Swapping Antibody Residues Against a Sigma-70 Region 4 Domain

The target is an RNA polymerase sigma-70 region 4 domain-containing protein from the FCB group.

Target sequence: MGKELTDTERAIIQQVILDRWNPLRLNKKIASHFGLTINQVRHIRSKSAFQTEYKRQLAIYQQGCSH

Starting antibody Fv, numbered sequentially along each chain: VH: QVQLVQSGAEVKKPGSSVKVSCKASGGSLIKYIVGWVRQAPGQGLEWVGSVLPILGTTNYARKFQGRVTITADKSSNIAYMELTSLRFEDTAVYYCARASRYRSPSLGGDESSVMDVWGQGTTVTVSS VL: QSALTQPPSASGSPGQSVTISCTGTYNDIGDLDFVSWYQQHAGKVPKLMIFEVSPVSSGVPDRFSGSKSGNTASLTVSGLQAEDEADYYCSSRGIPALRWVFGGGTKLTVL

Co-folded model of the target and the binder:
């Protein structure tokens, strides 16, 4: 249930997890590489399905990362 | 003091497959990106693909899509790269590398993952 | 062909400075991506030298430096020494995450 994410949206989740510490440049970088506007990136990141999957994957990633 | 030790050299025939292993000691692979980079004789470095073991996600270079599978065994701390339908041009040294995070002072402290620990390389020779 | 373009060779005498260029598209290098530099001596494995503009470890002399302007990244080796003779590769991390691209490499000769 709730797995209507596109391949691009799944790739954005991975990018956000790996680059999350620098939010000011992150949306611009995502927009540039995927041919989106910054507002389109903000919209994608605000979607319930995106946030649910992002939080799930981030929790797994943080359990494995002690930094 | 992380070290990556790869499996030994392979001689393969065209059309066959090869699976190269990359074992980490002195540190974990599980939470780091593990990349595979090859170098044909006299040629430059070419990224093949990567895996992030903790999430189980992969990405492959377009020219290898459909022929390469990269996996990791979290319990043994080993990553693998398997390349199928081998051709003469696949003759190369195949490296694994673990990526660490580095901070860029010139870009306001942004961080990125960079391949800083490399395995010794595995020579794969494709000949008839 | 490589997405990042480097000159195939460069040379200098001991004590001089040499600069190696790495040119890509705006999306490869510009102000949005990071460039790293790897050194490879003949018969050896690659070694990470520079992330963006700075040496990345205590084993990398500060005479190695990087810069970036527009679509071009540069590696400068000052105070050139015989041990600097090697192949040098630029690399950029791509999108989606987990993806890398390398330049074609530059053979640096110390005269």
């Amino acid at each position: 249930m709730g797995k209507e994410l596109t391949d691009t949206e799944r790739a954005i989740i991975q990018q956000v997890i790996l680059d999350r510490w620098n939010p000011l440049r992150l949306n611009k970088k995502i927009a540039s590489h995927f041919g989106l506007t910054i507002n389109q990136v903000r919209h994608i990141r605000s979607k319930s399905a995106f946030q649910t999957e992002y939080k799930r994957q981030l929790a797994i990633y943080q359990q494995g990362c002690s930094h | 003091q992380v070290q990556l030790v790869q499996s030994g050299a392979e001689v393969k025939k065209p059309g066959s497959s090869v699976k190269v292993s990359c074992k980490a000691s002195g540190g974990s692979l599980i939470k780091y990106i593990v990349g595979w980079v090859r170098q044909a004789p006299g040629q430059g470095l070419e990224w093949v693909g990567s895996v992030l073991p903790i999430l189980g996600t992969t990405n492959y270079a377009r020219k290898f899509q459909g022929r390469v599978t990269i996996t990791a065994d979290k319990s043994s701390n080993i990553a693998y790269m398997e390349l199928t339908s081998l051709r003469f041009e696949d003759t190369a040294v195949y490296y694994c590398a673990r990526a660490s995070r580095y901070r860029s002072p010139s870009l306001g402290g942004d961080e990125s993952s960079v391949m800083d620990v490399w395995g010794q390389g595995t020579t794969v020779t494709v000949s008839s | 062909q490589s997405a990042l373009t480097q000159p195939p060779s460069a040379s200098g005498s001991p004590g001089q400075s040499v600069t190696i260029s790495c040119t890509g598209t705006y999306n490869d290098i510009g102000d949005l991506d990071f460039v790293s530099w790897y050194q490879q001596h003949a018969g050896k494995v690659p070694k990470l030298m520079i992330f963006e503009v700075s040496p990345v470890s205590s084993g990398v002399p500060d005479r190695f430096s990087g810069s970036k302007s527009g679509n071009t990244a540069s590696l400068t080796v000052s105070g050139l020494q015989a041990e600097d003779e090697a192949d040098y590769y630029c690399s950029s991390r791509g999108i989606p995450a987990l993806r890398w691209v390398f330049g074609g490499g530059t053979k640096l000769t110390v005269l």

Every structure and binding outcome here comes from computation, not from experiment.

Round 1. The first swap is heavy-chain T57R, in CDR-H2, where the threonine rests against target Gln14 and hydrogen-bonds to it. If the binder takes on T57R, its predicted engagement with the target is roughly preserved, and the starting design remains the incumbent, the best so far. Arginine still touches Gln14 but gives up the hydrogen bond, which suggests that this bond is dispensable.

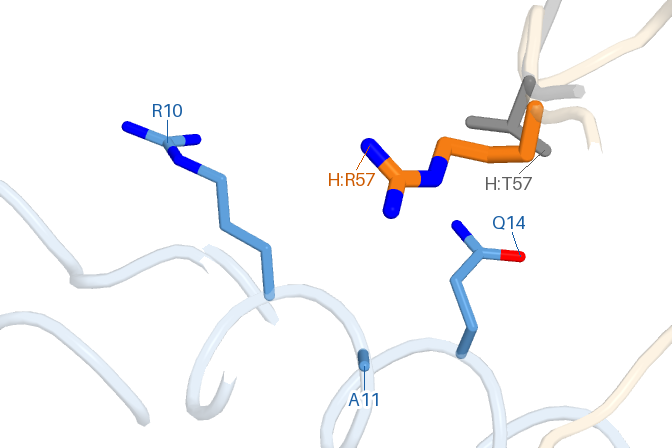
Heavy-chain T57R beside target Arg10, Ala11 and Gln14, with the old side chain in gray, the new one in orange and target residues in blue. The close-ups each come from a single predicted structure, whose polar contacts are dashed; the text goes by what most predictions agree on, which may be fewer bonds.

Round 2. Heavy-chain I54F replaces a CDR-H2 isoleucine that lies against target Ile60. With this swap, the binder is predicted to bind less readily, so the incumbent stays. The variant has no reliable placement on the target. A rigid aromatic ring may fit this hydrophobic contact less well than a compact, branched side chain.

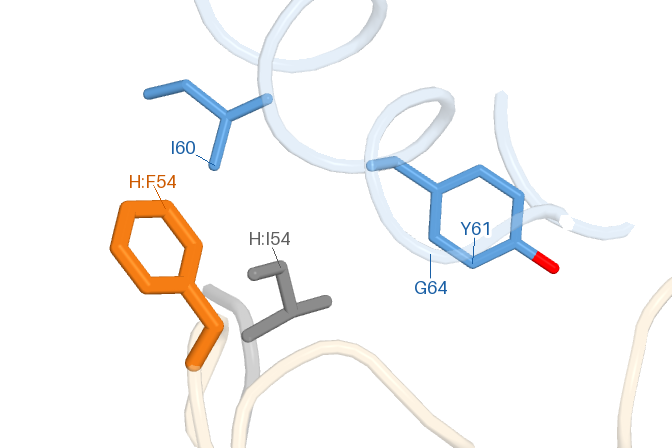
Heavy-chain I54F with target Ile60, Tyr61 and Gly64.

Round 3. Next door, heavy-chain L55A shortens a leucine that nestles against target Gln57 and Ile60. Set against the incumbent, predicted binding is far worse, and the swap is dropped. No dependable bound structure emerges. Alanine's single methyl group probably cannot cover the helical surface that leucine buries.

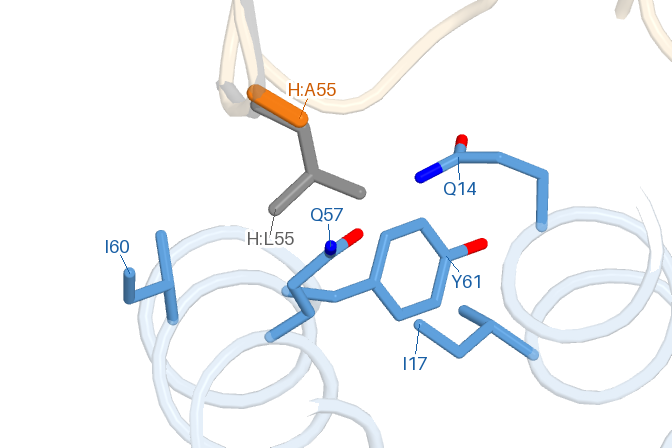
Heavy-chain L55A, laid onto the earlier design's pose, with target Gln14, Ile17, Gln57, Ile60 and Tyr61.

Round 4. Heavy-chain L55E puts an acid in place of the same leucine beside target Gln57 and Ile60. If the binder takes on L55E, its engagement is expected to be severely impaired, so Leu55 stays. The binding geometry is again uncertain. Glutamate restores length, but burying its charge beside a hydrophobic residue probably costs too much lost hydration.

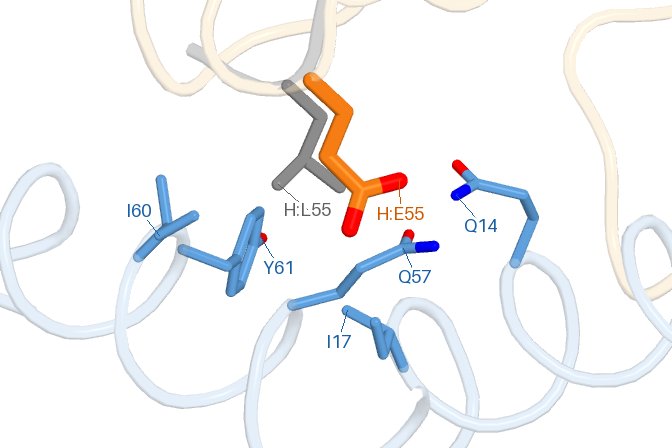
Heavy-chain L55E, laid onto the earlier design's pose, with target Gln14, Ile17, Gln57, Ile60 and Tyr61.

Round 5. Heavy-chain K31R changes a CDR-H1 lysine that touches target Gly64 and hydrogen-bonds to its backbone. The binder is now predicted to bind more readily, and this variant becomes the incumbent. Arg31 keeps the contact, though not the hydrogen bond in this model, while heavy-chain Arg101 gains a bond to the backbone of target Leu18. The benefit may be indirect, since the contacts at position 31 do not explain it.

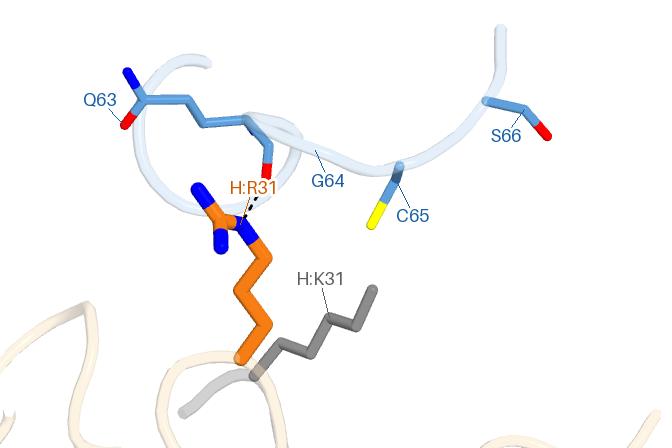
Heavy-chain K31R with target Gln63, Gly64, Cys65 and Ser66.

Round 6. Heavy-chain L55I exchanges the leucine against target Gln57 and Ile60 for its isomer. Compared with the incumbent, computed binding is far worse, and the swap is discarded. The variant cannot be placed with confidence. Isoleucine matches leucine in size and hydrophobicity but branches closer to the backbone, so shape appears to matter here.

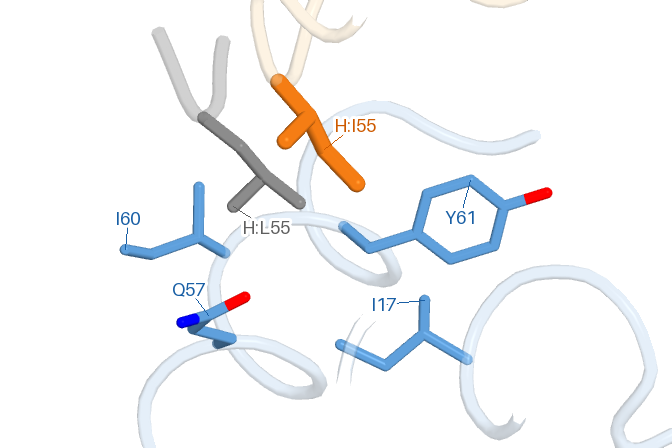
Heavy-chain L55I with target Ile17, Gln57, Ile60 and Tyr61.

Round 7. Heavy-chain R101I, in CDR-H3, replaces the arginine that hydrogen-bonds to the backbone of target Leu18. If the binder takes on R101I, its engagement will likely be impaired, so the incumbent stands. Isoleucine only grazes target Tyr61. Heavy-chain Ile33 also loses target Leu18, and light-chain Ala97 loses target Gln14. A branched, nonpolar residue may sit poorly here and loosen the surrounding fit.

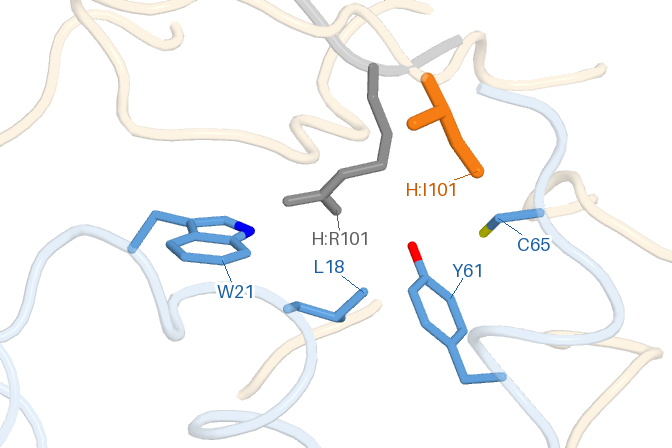
Heavy-chain R101I with target Leu18, Trp21, Tyr61 and Cys65.

Round 8. Light-chain P96F alters a CDR-L3 proline that leans on target His33. Carrying this swap, the binder is predicted to bind much less readily, and Pro96 is retained. No trustworthy complex is modelled. Proline restricts the backbone, so phenylalanine may both relax the loop's shape and crowd the target helix.

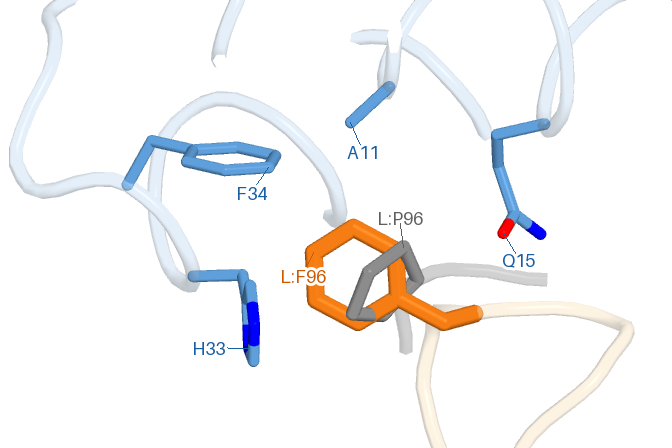
Light-chain P96F with target Ala11, Gln15, His33 and Phe34.

Round 9. Light-chain D31I replaces a CDR-L1 aspartate that has no consistent contact with the target. Against the incumbent, predicted binding is better, and the swap is carried forward. Ile31 lies along target Lys28 and Lys29, and its backbone hydrogen-bonds to target Arg25. Light-chain Asn27 gains a bond to target Ser32, and heavy-chain Glu111 a backbone bond to target Asn22, while heavy-chain Arg101 loses its bond to target Leu18. Although an acid might seem the natural partner for this basic patch, lysines have long hydrocarbon stems, and isoleucine probably profits from covering them.

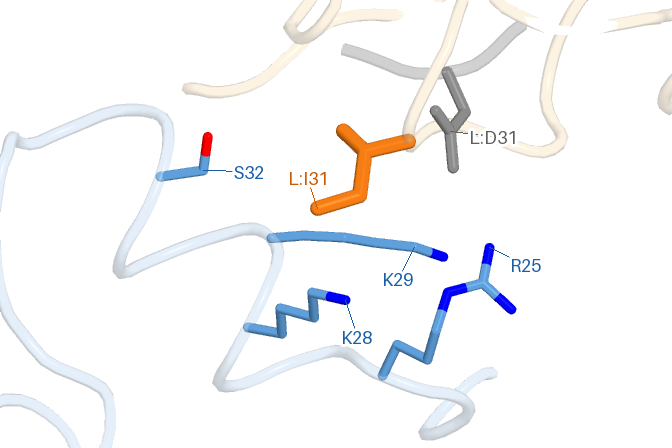
Light-chain D31I with target Arg25, Lys28, Lys29 and Ser32.

Round 10. Heavy-chain L52M/L55E changes two CDR-H2 leucines. In the incumbent, Leu52 touches target Leu18 and Tyr61, and Leu55 touches target Gln57, Ile60 and Tyr61. If the binder takes on both, its engagement is expected to be severely impaired, so neither is kept. The bound arrangement is unresolved. L55E was very damaging alone and could account for this, leaving methionine's effect unknown.

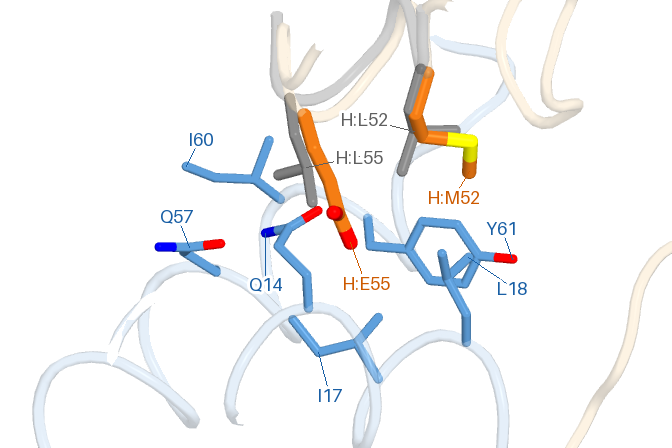
Heavy-chain L52M/L55E, laid onto the earlier design's pose, with target Gln14, Ile17, Leu18, Gln57, Ile60 and Tyr61.

Round 11. This round pairs heavy-chain R101K with light-chain G94D. Arg101 now rests against target Tyr61 and hydrogen-bonds to it, while Gly94 just brushes target Gln15. The double variant is predicted to bind much less readily, and the incumbent holds. Lys101 keeps the Tyr61 interactions and Asp94 skims target Gln15 and Lys29, but the antibody shifts on the target and heavy-chain Glu111 loses its bond to target Asn22. An acid may disturb CDR-L3, though neither swap is tested alone.

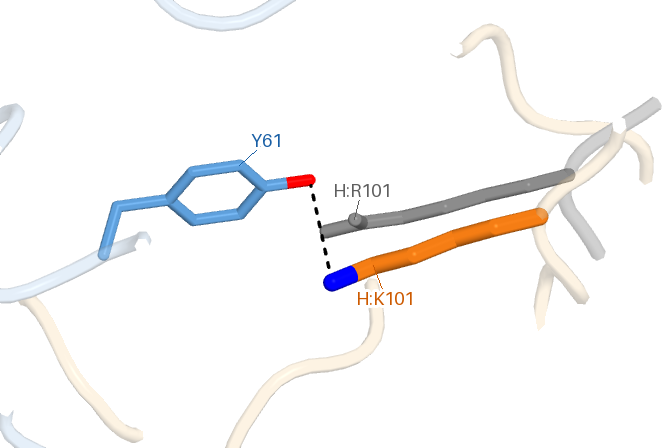
Heavy-chain R101K with target Tyr61.

Round 12. Heavy-chain L52I changes the leucine that spans target Leu18 and Tyr61. Relative to the incumbent, computed binding is worse, and the swap is set aside. Ile52 keeps Tyr61 but loses Leu18, and heavy-chain Glu111 loses its bond to target Asn22. New contacts elsewhere, with target Trp21, Gln63 and Cys65, do not compensate. Leucine's shape seems better suited to the space between these hydrophobic residues.

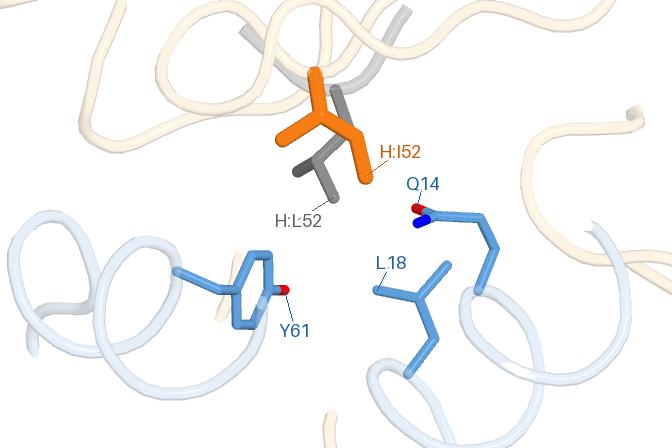
Heavy-chain L52I with target Gln14, Leu18 and Tyr61.

Round 13. Heavy-chain L52Y brings an aromatic ring to the same spot between target Leu18 and Tyr61. If the binder takes on L52Y, its engagement will likely be greatly impaired, so Leu52 remains. The model finds no convincing way to seat the variant. Tyrosine is probably too bulky for a site that is already sensitive to branching.

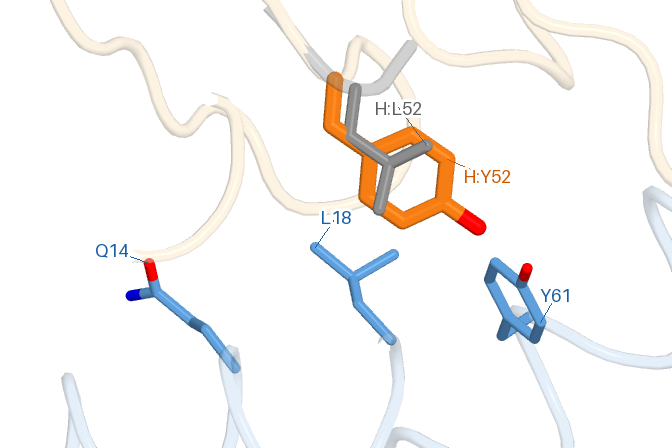
Heavy-chain L52Y with target Gln14, Leu18 and Tyr61.

Round 14. Heavy-chain S113H enlarges a CDR-H3 serine that makes no lasting contact with the target. The binder is now predicted to bind more readily, making this the new incumbent. His113 presses against target Leu18 and hydrogen-bonds to its backbone. Light-chain Pro96 also reaches target Phe34, although heavy-chain Glu111 loses its bond to target Asn22. Histidine plausibly helps by offering both a flat ring and a bonding group where serine falls short.

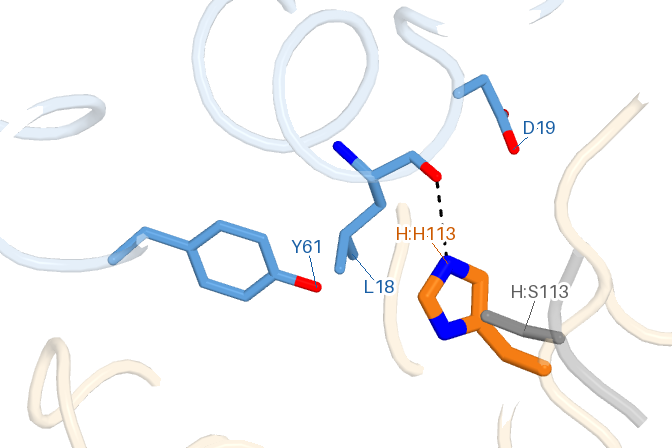
Heavy-chain S113H with target Leu18, Asp19 and Tyr61.

Round 15. Heavy-chain L55W places the largest side chain where leucine meets target Gln57, Ile60 and Tyr61. Set against the incumbent, predicted binding is far worse, and the swap is rejected. Trp55 touches target Gln14, Ile17, Leu18 and Tyr61 and hydrogen-bonds to Gln57, but the antibody moves. Heavy-chain Ile33 loses Leu18, and heavy-chain Arg31 loses the hold it has in the incumbent on target Cys65 and the Gly64 backbone. Tryptophan seems to win its contacts by displacing the rest of the interface.

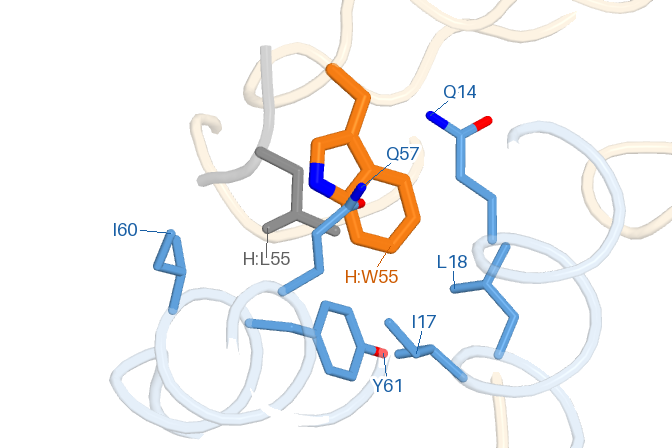
Heavy-chain L55W with target Gln14, Ile17, Leu18, Gln57, Ile60 and Tyr61.

Round 16. Heavy-chain L52V/H113K alters the leucine against target Tyr61 and the histidine that touches and hydrogen-bonds to target Leu18. If the binder takes on this pair, its engagement will likely be impaired, so the incumbent is unchanged. Val52 still touches Tyr61 and Lys113 still touches Leu18, but the hydrogen bond is gone. Heavy-chain Ile33 also loses Leu18, and light-chain Ile95 loses target Phe34. Either the smaller valine or the missing bond could be responsible.

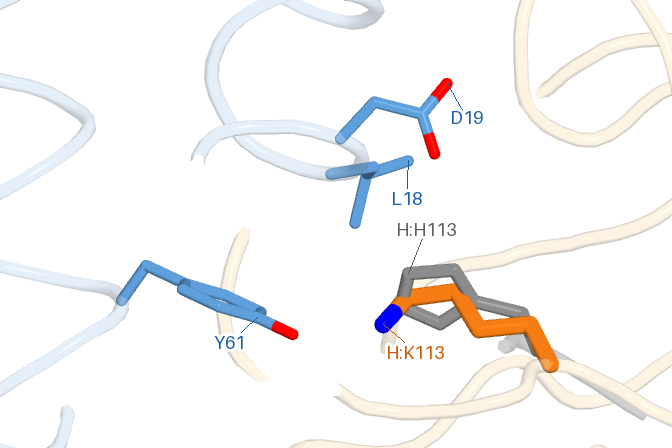
Heavy-chain H113K with target Leu18, Asp19 and Tyr61.

Round 17. Heavy-chain R101H replaces the arginine that hydrogen-bonds to target Tyr61. With this swap, the binder is predicted to bind about as before, and Arg101 stays. Histidine makes only glancing contact with Tyr61, while light-chain Ile95 gains a backbone bond to target His33. Taken with R101I, this hints that polarity matters more here than any particular hydrogen bond.

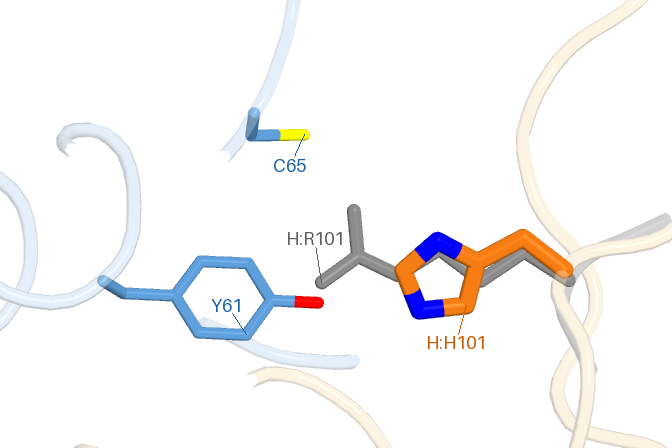
Heavy-chain R101H with target Tyr61 and Cys65.

Round 18. Light-chain R93W/G94P changes adjacent CDR-L3 residues. Arg93 forms a salt bridge with target Asp19, and Gly94 lightly brushes target Gln15. Compared with the incumbent, predicted binding is better, and both swaps are adopted. Trp93 gives up the salt bridge to lie against target Leu18 and Asp19, while Pro94 makes no persistent contact. On the heavy chain, Leu52, Arg103 and Gly108 gain interactions with target Leu18, Trp21 and Asn22, respectively. Heavy-chain Leu55 loses target Tyr61, and light-chain Asn27 loses target His33. Tryptophan may bury more hydrophobic surface and proline may stiffen the loop, but their contributions cannot be separated.

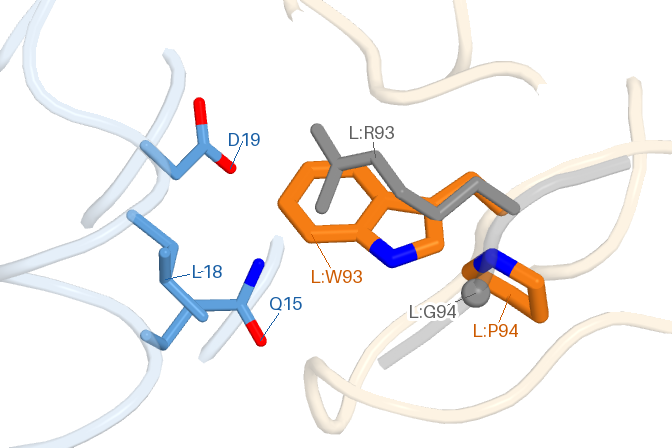
Light-chain R93W/G94P with target Gln15, Leu18 and Asp19.

The best design overall combines heavy-chain K31R/S113H with light-chain D31I/R93W/G94P. It is predicted to bind far better than the starting antibody, and its interface is modelled with confidence.

Final sequence: VH: QVQLVQSGAEVKKPGSSVKVSCKASGGSLIRYIVGWVRQAPGQGLEWVGSVLPILGTTNYARKFQGRVTITADKSSNIAYMELTSLRFEDTAVYYCARASRYRSPSLGGDESHVMDVWGQGTTVTVSS VL: QSALTQPPSASGSPGQSVTISCTGTYNDIGILDFVSWYQQHAGKVPKLMIFEVSPVSSGVPDRFSGSKSGNTASLTVSGLQAEDEADYYCSSWPIPALRWVFGGGTKLTVL

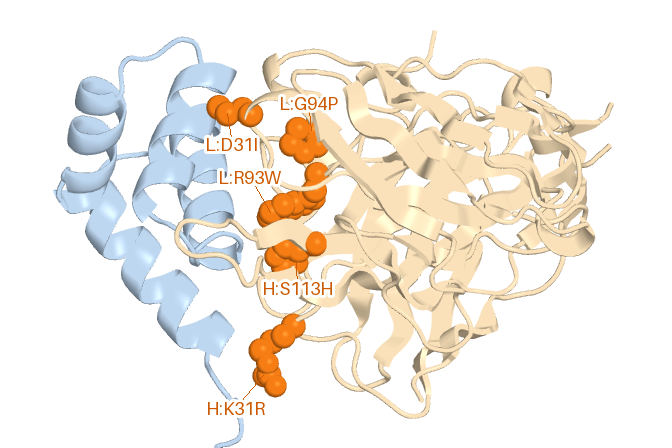
The whole final complex, with the target in pale blue, the binder in pale orange and the side chains that differ from the start as orange spheres.

For this target, the predictions favor closely fitted hydrophobic side chains over its helices. Target Leu18 is the hub, surrounded by heavy-chain Ile33, Leu52 and His113 and light-chain Trp93 and Leu98. Position 113 does well with histidine, which can also bond to the target backbone, and Trp93 is supported only together with Pro94. Target Gln57, Ile60 and Tyr61 are best met by heavy-chain Leu52, Ile54 and Leu55, with leucine at 55 the strictest preference seen.

Around that core, the predictions favor arginine at heavy-chain 31, beside target Gly64 and Cys65, and isoleucine at light-chain 31, along target Lys28 and Lys29. Light-chain Ile95, Pro96 and Ala97 cover target Gln14, Gln15, His33 and Phe34. Polar interactions complete the modelled interface: heavy-chain Asp110 and light-chain Asp33 form salt bridges with target Arg25, and the CDR-H3 backbone bonds to target Asn22. Heavy-chain 57 tolerates arginine, and heavy-chain 101 accepts arginine or histidine.

The predictions argue against aromatic bulk at heavy-chain 52, 54 and 55 or light-chain 96, against isoleucine at heavy-chain 52, 55 or 101, and against shrinking or charging heavy-chain Leu55. They favor added contact where it leaves the snug fit of CDR-H2 intact.